The target was a bacterial DUF1844 domain-containing protein.

Target sequence: MDSEFFALVLMFQQSAMLHLGKMSNPSTGKTERNLVQAKMSVDILEMLSKKTKGNLDKDEEKFLANVLADAQLNYASEALKPGDPPESKKAPDVKSEAEEDGKAPAEDTGGDAPGQK

Starting nanobody (VHH), numbered sequentially along the chain: QVQLQESGGGLVQAGGSLRLSCAASGSISSLYYDTWYRQAPGKQREWVATMLPTGITDYASSVEGRFTLSRDNAKNTVYLQMNSLKPEDTAVYYCNLFQNFAFYWGQGTQVTVSS

Predicted structure:
Amino acid sequence: MDSEFFALVLMFQQSAMLHLGKMSNPSTGKTERNLVQAKMSVDILEMLSKKTKGNLDKDEEKFLANVLADAQLNYASEALKPGDPPESKKAPDVKSEAEEDGKAPAEDTGGDAPGQK
Amino acid sequence: QVQLQESGGGLVQAGGSLRLSCAASGSISSLYYDTWYRQAPGKQREWVATMLPTGITDYASSVEGRFTLSRDNAKNTVYLQMNSLKPEDTAVYYCNLFQNFAFYWGQGTQVTVSS
Repeated sequence: MDSEFFALVLMFQQSAMLHLGKMSNPSTGKTERNLVQAKMSVDILEMLSKKTKGNLDKDEEKFLANVLADAQLNYASEALKPGDPPESKKAPDVKSEAEEDGKAPAEDTGGDAPGQK
Repeated sequence: QVQLQESGGGLVQAGGSLRLSCAASGSISSLYYDTWYRQAPGKQREWVATMLPTGITDYASSVEGRFTLSRDNAKNTVYLQMNSLKPEDTAVYYCNLFQNFAFYWGQGTQVTVSS
């Protein structure tokens, strides 16, 4: 097992977990969720698997395959969850969250902060 | 800061068993990776085994079926159970922890397997 190869594989696996919101960002101390960046990390591991085929020793090949499968499973699990990541896309379901969040009464139509935001 | 302390090394006859421990102290993340390496005199350091945060384990082909990783999360301790030891397993064994994009190393523990 080449040590730089090992480190590279772990760094992208951890990057995927970071962007899935499964660990705190060490720079901010806060959890982040960015499915676009998480997928990028998983796709890089998959690209490594394809581009290195035939050039890895047996331990390296097995290790990368196991790490990629784990990252793919974690990404798929998070991608199936409804709702928006805090930092990525704003795809509100039906306004229910926004209204819950808007604690304000109806604004334009009959209230302000609630419907206005 | 993370500090690692290995223990459980020693002298054992071929066919014997040892259990190595790696105790982590300091600021331990909820997601971390445990790895064992070994280095025989005059040789390059060799990867032995890794446990992912999810509990998935992977072993070097030279030790698979003989060595087993386990983790006690309450104690932040990982164990390497080494069975059916061979003289070729003689090395200094190093614990490694990866968390928050940083690698931390123990000082190593000597394992000697006599023929």

Every structure here is a model, and every gain, loss or tie is a computational estimate, not a measurement.

## Step 1: positions 50, 59 and 103

The combination T50->L/Y59->S/F103->Y ranked far worse than the starting design. In CDR2, L50 kept threonine's contact with target F63 but traded target F6 for L10, while S59 preserved a backbone hydrogen bond to target K62. In CDR3, Y103 gained a hydrogen bond to the backbone of target A7 and left target L10. Binder T54 also lost its hydrogen bond to target D70. No single substitution could be blamed, and the starting sequence remained the working design.

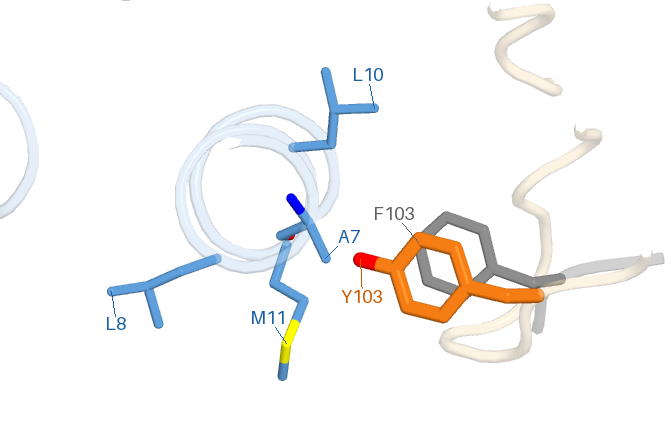
F103->Y beside target A7, L10 and M11, with the old side chain in gray, the new one in orange and target residues in blue. These views use one predicted model apiece and draw its polar contacts as dashes; a bond that most other predictions lack is treated as absent in the text.

## Step 2: position 58

D58->E, in CDR2, had a strongly negative predicted effect. The aspartate had formed a salt bridge with target K62 and hydrogen bonds to target N66 and the F63 backbone. Glutamate still reached N66 and lay against F63, but lost the other interactions. Since the charge was unchanged, the extra methylene probably put the polar end out of register.

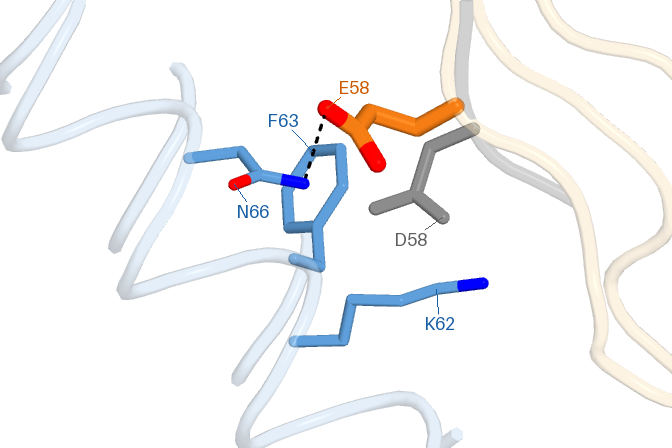
D58->E with target K62, F63 and N66.

## Step 3: position 101

With F101->Y, the nanobody was expected to be a weaker binder. This CDR3 phenylalanine had rested against target Q14, S15 and L18. Tyrosine kept the backbone hydrogen bond to Q14, but its ring left S15 and L18 for target M11. The added hydroxyl found no hydrogen-bond partner on the target and may have been unwelcome near the nonpolar L18.

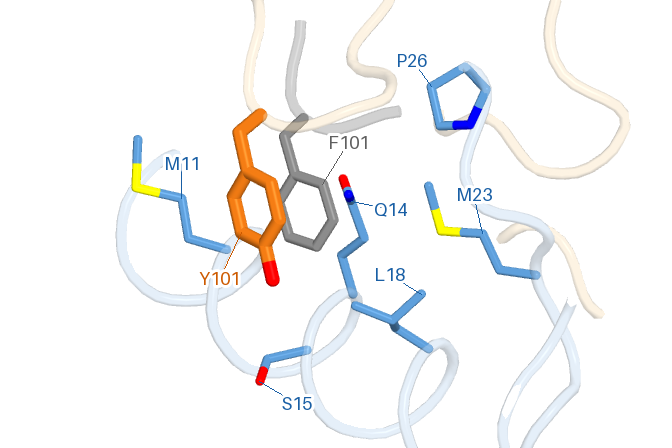
F101->Y among target M11, Q14, S15 and L18.

## Step 4: position 98

F98->L, also in CDR3, was superior by the score and became the working design. Leucine touched the same target residues as phenylalanine: L10, M11 and Q14. The differences lay around it, as binder W47 gained target F63, binder T50 moved from target F6 to L10, and binder Y37 reached target S3. A smaller hydrophobic side chain may have let the neighboring surfaces settle together more comfortably.

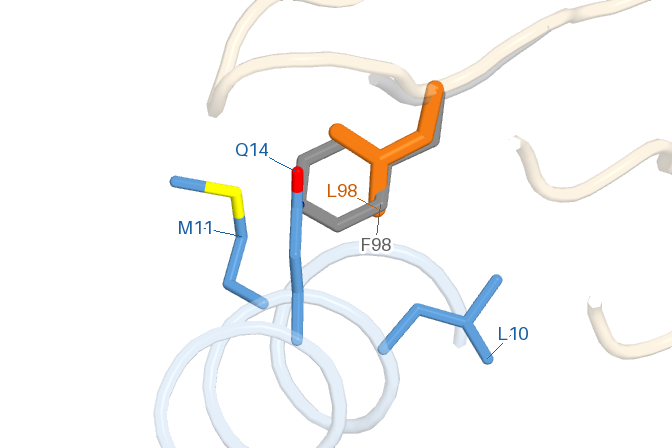
F98->L with target L10, M11 and Q14, the old binder laid onto the new pose.

## Step 5: positions 31 and 58

The predicted effect of L31->N/D58->N was positive, and both substitutions were carried forward. In CDR1, N31 kept leucine's contact with target M23 but not K22, and binder Y33 also came to touch M23. N58 gave up the salt bridge to target K62 while still lying against target F63 and hydrogen-bonding to N66.

The contacts did not explain the gain or show which substitution supplied it. The salt bridge was evidently dispensable here, which suggested that side-chain length mattered more than charge at position 58.

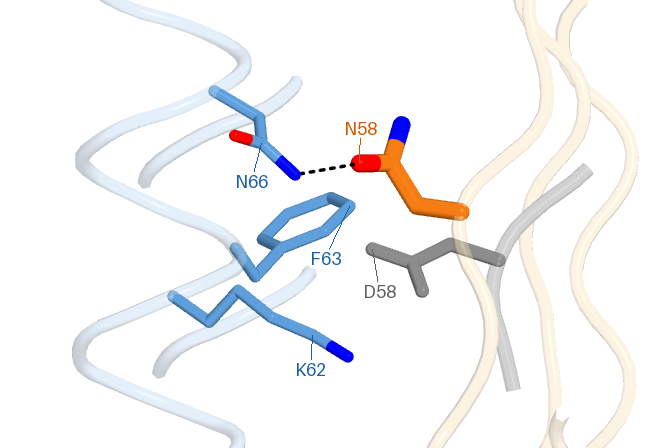
D58->N with target K62, F63 and N66.

## Step 6: position 33

Y33->F ranked far worse than the working design. This CDR1 tyrosine had hydrogen-bonded to target Q13 and the backbone of Q14. Phenylalanine stayed against target L10, Q13 and Q14, but lost those bonds and the contact with target M23. Keeping a bulky ring against these polar groups, with no hydroxyl to satisfy them, was the likely cost.

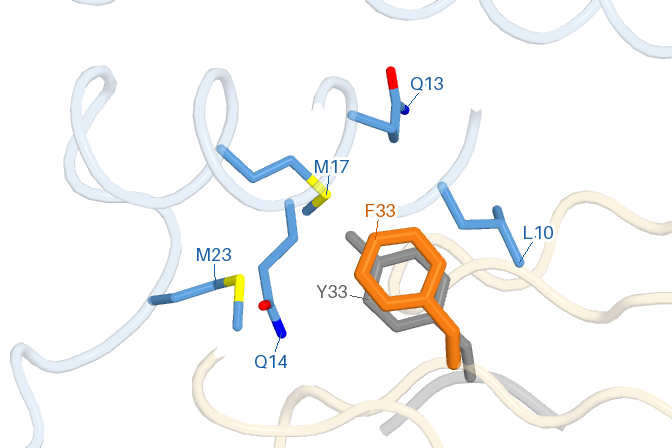
Y33->F among target L10, Q13, Q14 and M23.

## Step 7: positions 33, 50 and 103

Y33->L/T50->A/F103->Y was inferior by the score. Of the tyrosine's target partners, L33 retained only L10. A50 still touched target L10 and F63, and Y103 added a hydrogen bond to the target A7 backbone. The nanobody shifted on the target, with binder F101 losing its hold on target Q14 and binder W47 leaving target D59. New contacts, including a hydrogen bond from binder N31 to the target K22 backbone, apparently did not compensate.

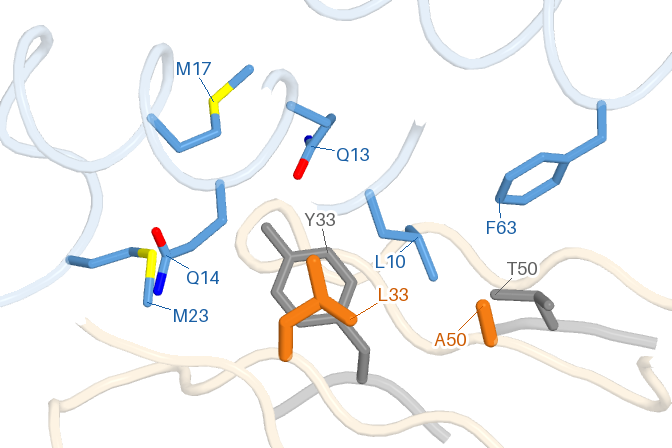
Y33->L and T50->A with target L10, Q13, Q14 and F63.

## Step 8: position 52

L52->M ranked about level with the working design and was not kept. The CDR2 leucine had only grazed target L10, Q13 and D70, and methionine, in a shifted pose, merely brushed target Q13 and V67. Exchanging one loosely engaged hydrophobic residue for another plausibly left little to gain or lose.

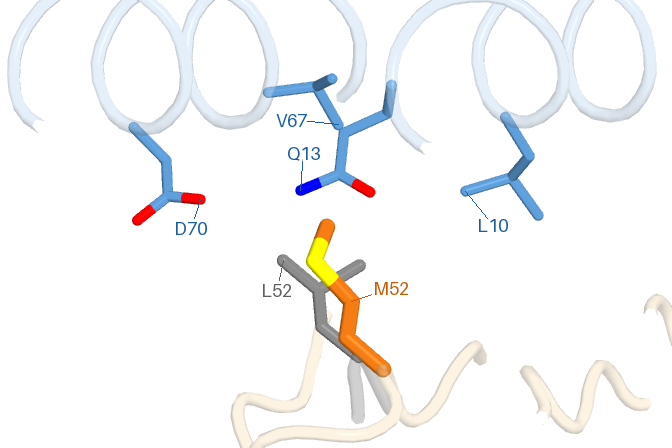
L52->M near target L10, Q13, V67 and D70.

## Step 9: position 33

On its own, Y33->L had a neutral predicted effect and was not adopted. Leucine again touched only target L10, giving up the hydrogen bonds to Q13 and Q14. This time the pose shifted so that binder S29 and S30 hydrogen-bonded to target S24, and S29 met target P26.

These new CDR1 contacts may have offset the loss. The tyrosine's bonds were therefore not indispensable: a smaller residue that withdrew from the glutamines was tolerated, whereas the phenylalanine that stayed against them was not.

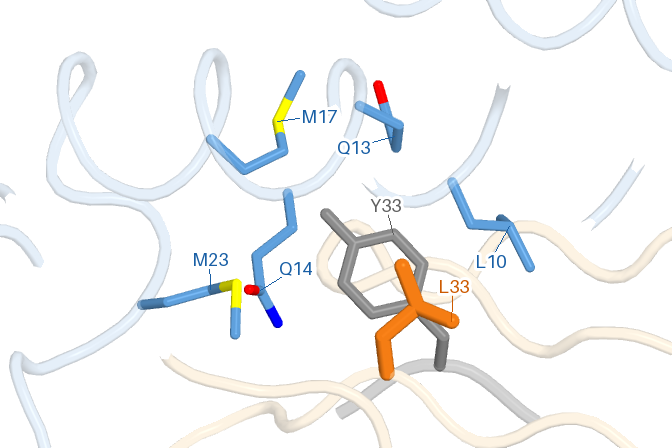
Y33->L with target L10, Q13, Q14 and M23.

## Step 10: positions 50 and 54

T50->W/T54->Q was expected to be a much weaker binder. The models could not place this variant on the target reliably, so its contacts could not be interpreted. Before the change, T50 had sat against target L10 and F63, while T54, also in CDR2, had no consistent partner. Crowding by tryptophan was a reasonable suspicion, although the glutamine was not tested separately.

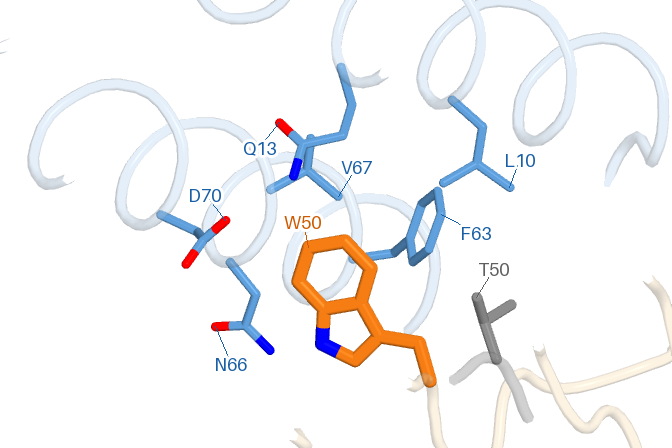
T50->W near target L10 and F63, in an uncertain pose.

## Step 11: positions 32 and 52

Y32->R/L52->M left the ranking essentially unchanged, and the working design stood. Neither tyrosine nor arginine at CDR1 position 32 engaged the target consistently. The pose shifted and M52 settled against target L10 and F63, a fuller contact than leucine had made, but this brought no predicted advantage.

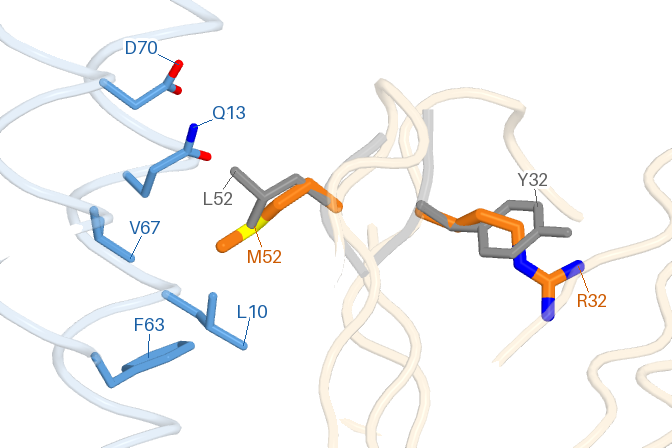
L52->M and Y32->R with target L10, Q13 and F63.

## Step 12: position 31

N31->E was neither superior nor inferior by the score, and was set aside. Like asparagine, glutamate lay against target M23, and it formed no salt bridge with the neighboring target K22. Binder Y37 gained a hydrogen bond to the target S3 backbone and binder P53 reached M23, without evident benefit. A negative charge seemed to offer nothing beside this loop.

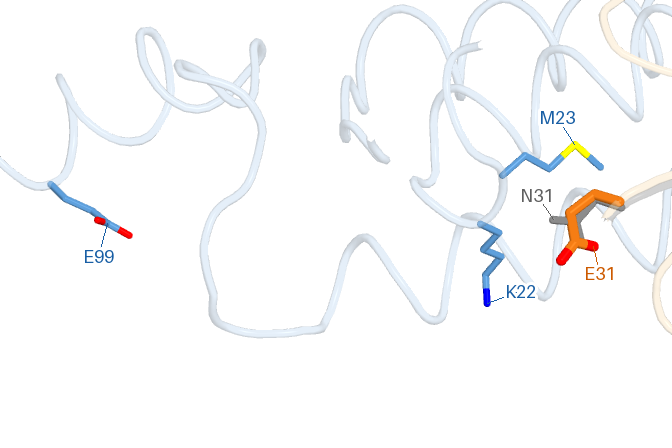
N31->E beside target K22 and M23.

## Step 13: positions 31, 32 and 52

N31->F/Y32->R/L52->M ranked better, and all three substitutions entered the working design. Where asparagine had touched only target M23, F31 spread across M17, K22 and M23. R32 still had no regular partner, and M52 lay against target L10 and Q13. The pose shifted, with binder N100 gaining a backbone hydrogen bond to target Q14 and binder F101 reaching target P26.

Because the other two substitutions had been neutral together in step 11, the comparison pointed to F31, at least in their company. Methionines and the aliphatic stem of a lysine offer a suitable surface for an aromatic ring.

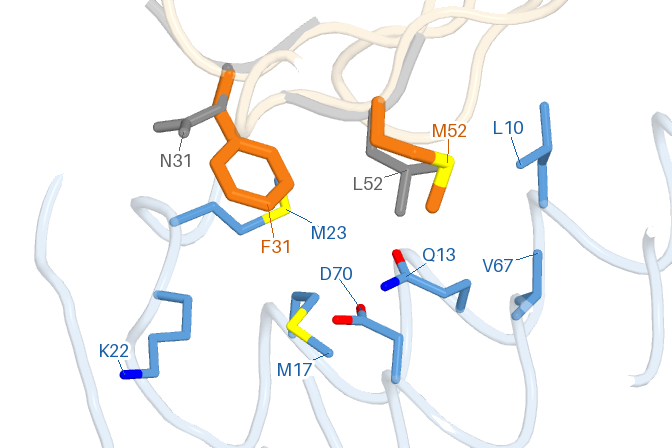
N31->F and L52->M with target L10, Q13, M17, K22 and M23.

## Step 14: positions 31 and 100

The predicted effect of F31->I/N100->Y was negative. I31 held on to target K22 and M23 but did not reach M17. In CDR3, Y100 kept the backbone hydrogen bond to target Q14 and the contact with P26, and added target M23 and a hydrogen bond to N25. Binder F101, meanwhile, lost target P26. The tyrosine's wider reach over the target loop was not enough to make the pair favorable.

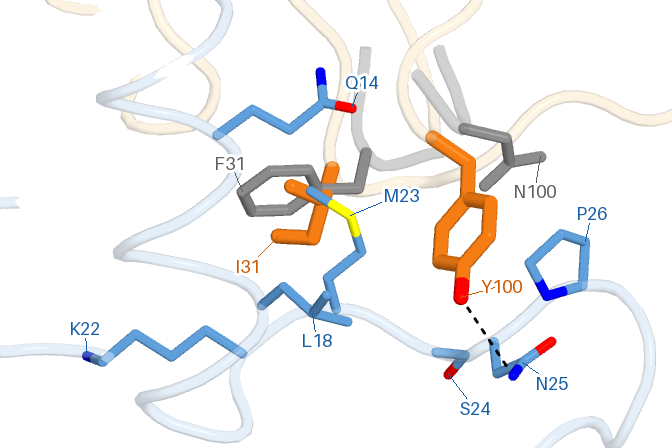
N100->Y and F31->I with target Q14, K22, M23, N25 and P26.

## Step 15: position 98

L98->I gave a design expected to be a weaker binder. Isoleucine retained target L10 and M11 but exchanged Q14 for A7. The two side chains are alike in size and hydrophobicity, so shape probably made the difference: branching closer to the backbone seemed to direct the bulk away from Q14.

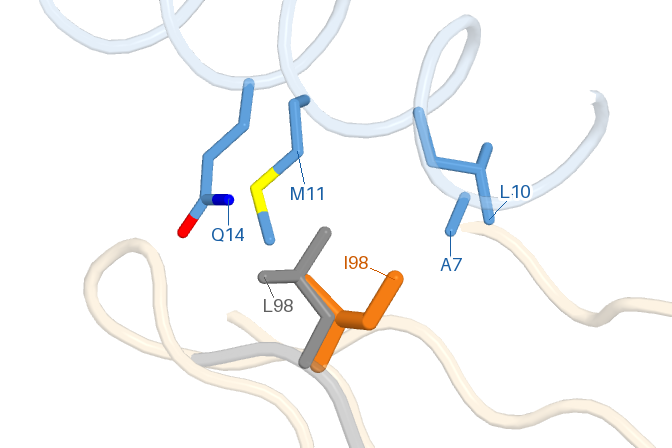
L98->I among target A7, L10, M11 and Q14.

## Step 16: positions 50 and 103

T50->I/F103->Y was markedly inferior by the score. I50 added target F6 to threonine's contacts with L10 and F63, while Y103 only skimmed target A7 and L10. Elsewhere, binder W47 lost target F63, binder M52 lost target L10, and binder Y33 lost its hydrogen bond to the target Q14 backbone. The larger side chain at 50 may have gained its contact by displacing its neighbors.

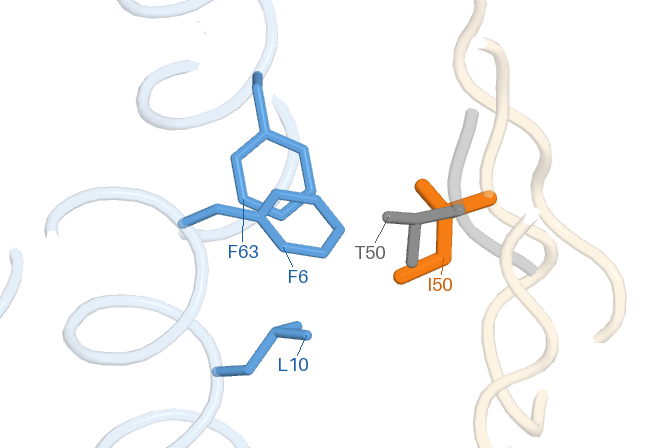
T50->I with target F6, L10 and F63.

## Step 17: position 103

F103->Y alone made no clear difference to the ranking and was not retained. Tyrosine preserved the contacts with target A7 and M11 and added a hydrogen bond to the A7 backbone, which perhaps only repaid the cost of taking its hydroxyl out of water. This tie implicated T50->I in the large loss of step 16, and cast suspicion on position 50 in steps 1 and 7.

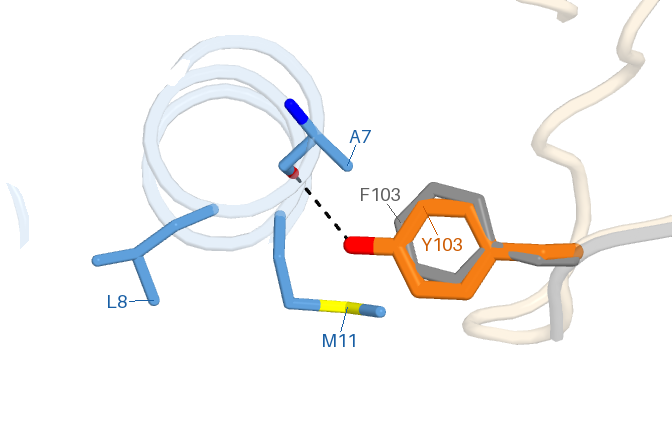
F103->Y beside target A7 and M11.

## Step 18: position 31

F31->I by itself ranked worse. Isoleucine touched only target M23, losing M17 and K22. It could thus have accounted for the decline in step 14 without any harm from Y100. Hydrophobicity alone appeared insufficient here, and the reach and flat face of the ring probably mattered.

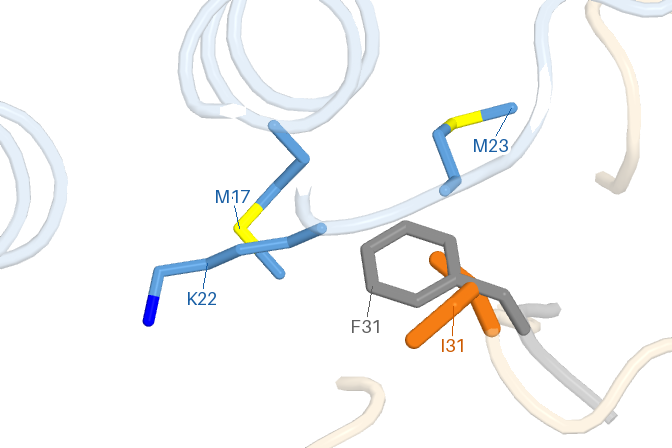
F31->I with target M17, K22 and M23.

## The final design and the target's preferences

The working design from step 13 was the best overall. It carried L31->F/Y32->R/L52->M/D58->N/F98->L relative to the start, ranked far better, and had a confidently predicted interface.

Final sequence: QVQLQESGGGLVQAGGSLRLSCAASGSISSFRYDTWYRQAPGKQREWVATMMPTGITNYASSVEGRFTLSRDNAKNTVYLQMNSLKPEDTAVYYCNLLQNFAFYWGQGTQVTVSS

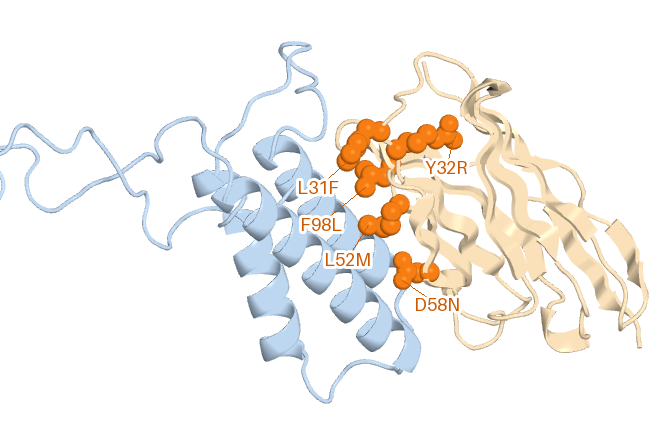
The final complex, with the target in pale blue, the binder in pale orange and the side chains that differ from the start as orange spheres.

The predictions favored well-fitted hydrophobic side chains along the target helix from A7 to L18. Leucine at binder position 98 suited target L10, M11 and Q14 better than phenylalanine or isoleucine. Binder 101 preferred phenylalanine to tyrosine beside target L18, while binder 103 accepted either ring against target A7 and M11. At target M17, K22 and M23, phenylalanine was the favored choice for binder 31.

Polar contacts centered on target Q13 and Q14, held by binder Y33 and the backbones of binder N100 and F101. The predictions argued against phenylalanine at 33, although leucine was tolerated with a change of pose. Near target F63 and N66, they favored a short polar residue at binder 58, asparagine or aspartate, over glutamate. The framework residues that completed this side were never varied: binder W47 against target F6, D59 and F63, binder S61 bonded to target D59, and binder E64 paired with target K62.

Binder T50, against target L10 and F63, looked safest left alone. Every variant that replaced it ranked worse, though always alongside other substitutions, and the larger replacements accompanied the largest losses. Binder positions 32 and 52 appeared more permissive. Overall, the predictions favored side chains that fitted without disturbing their neighbors, and an added hydrogen bond or contact did not reliably improve a design.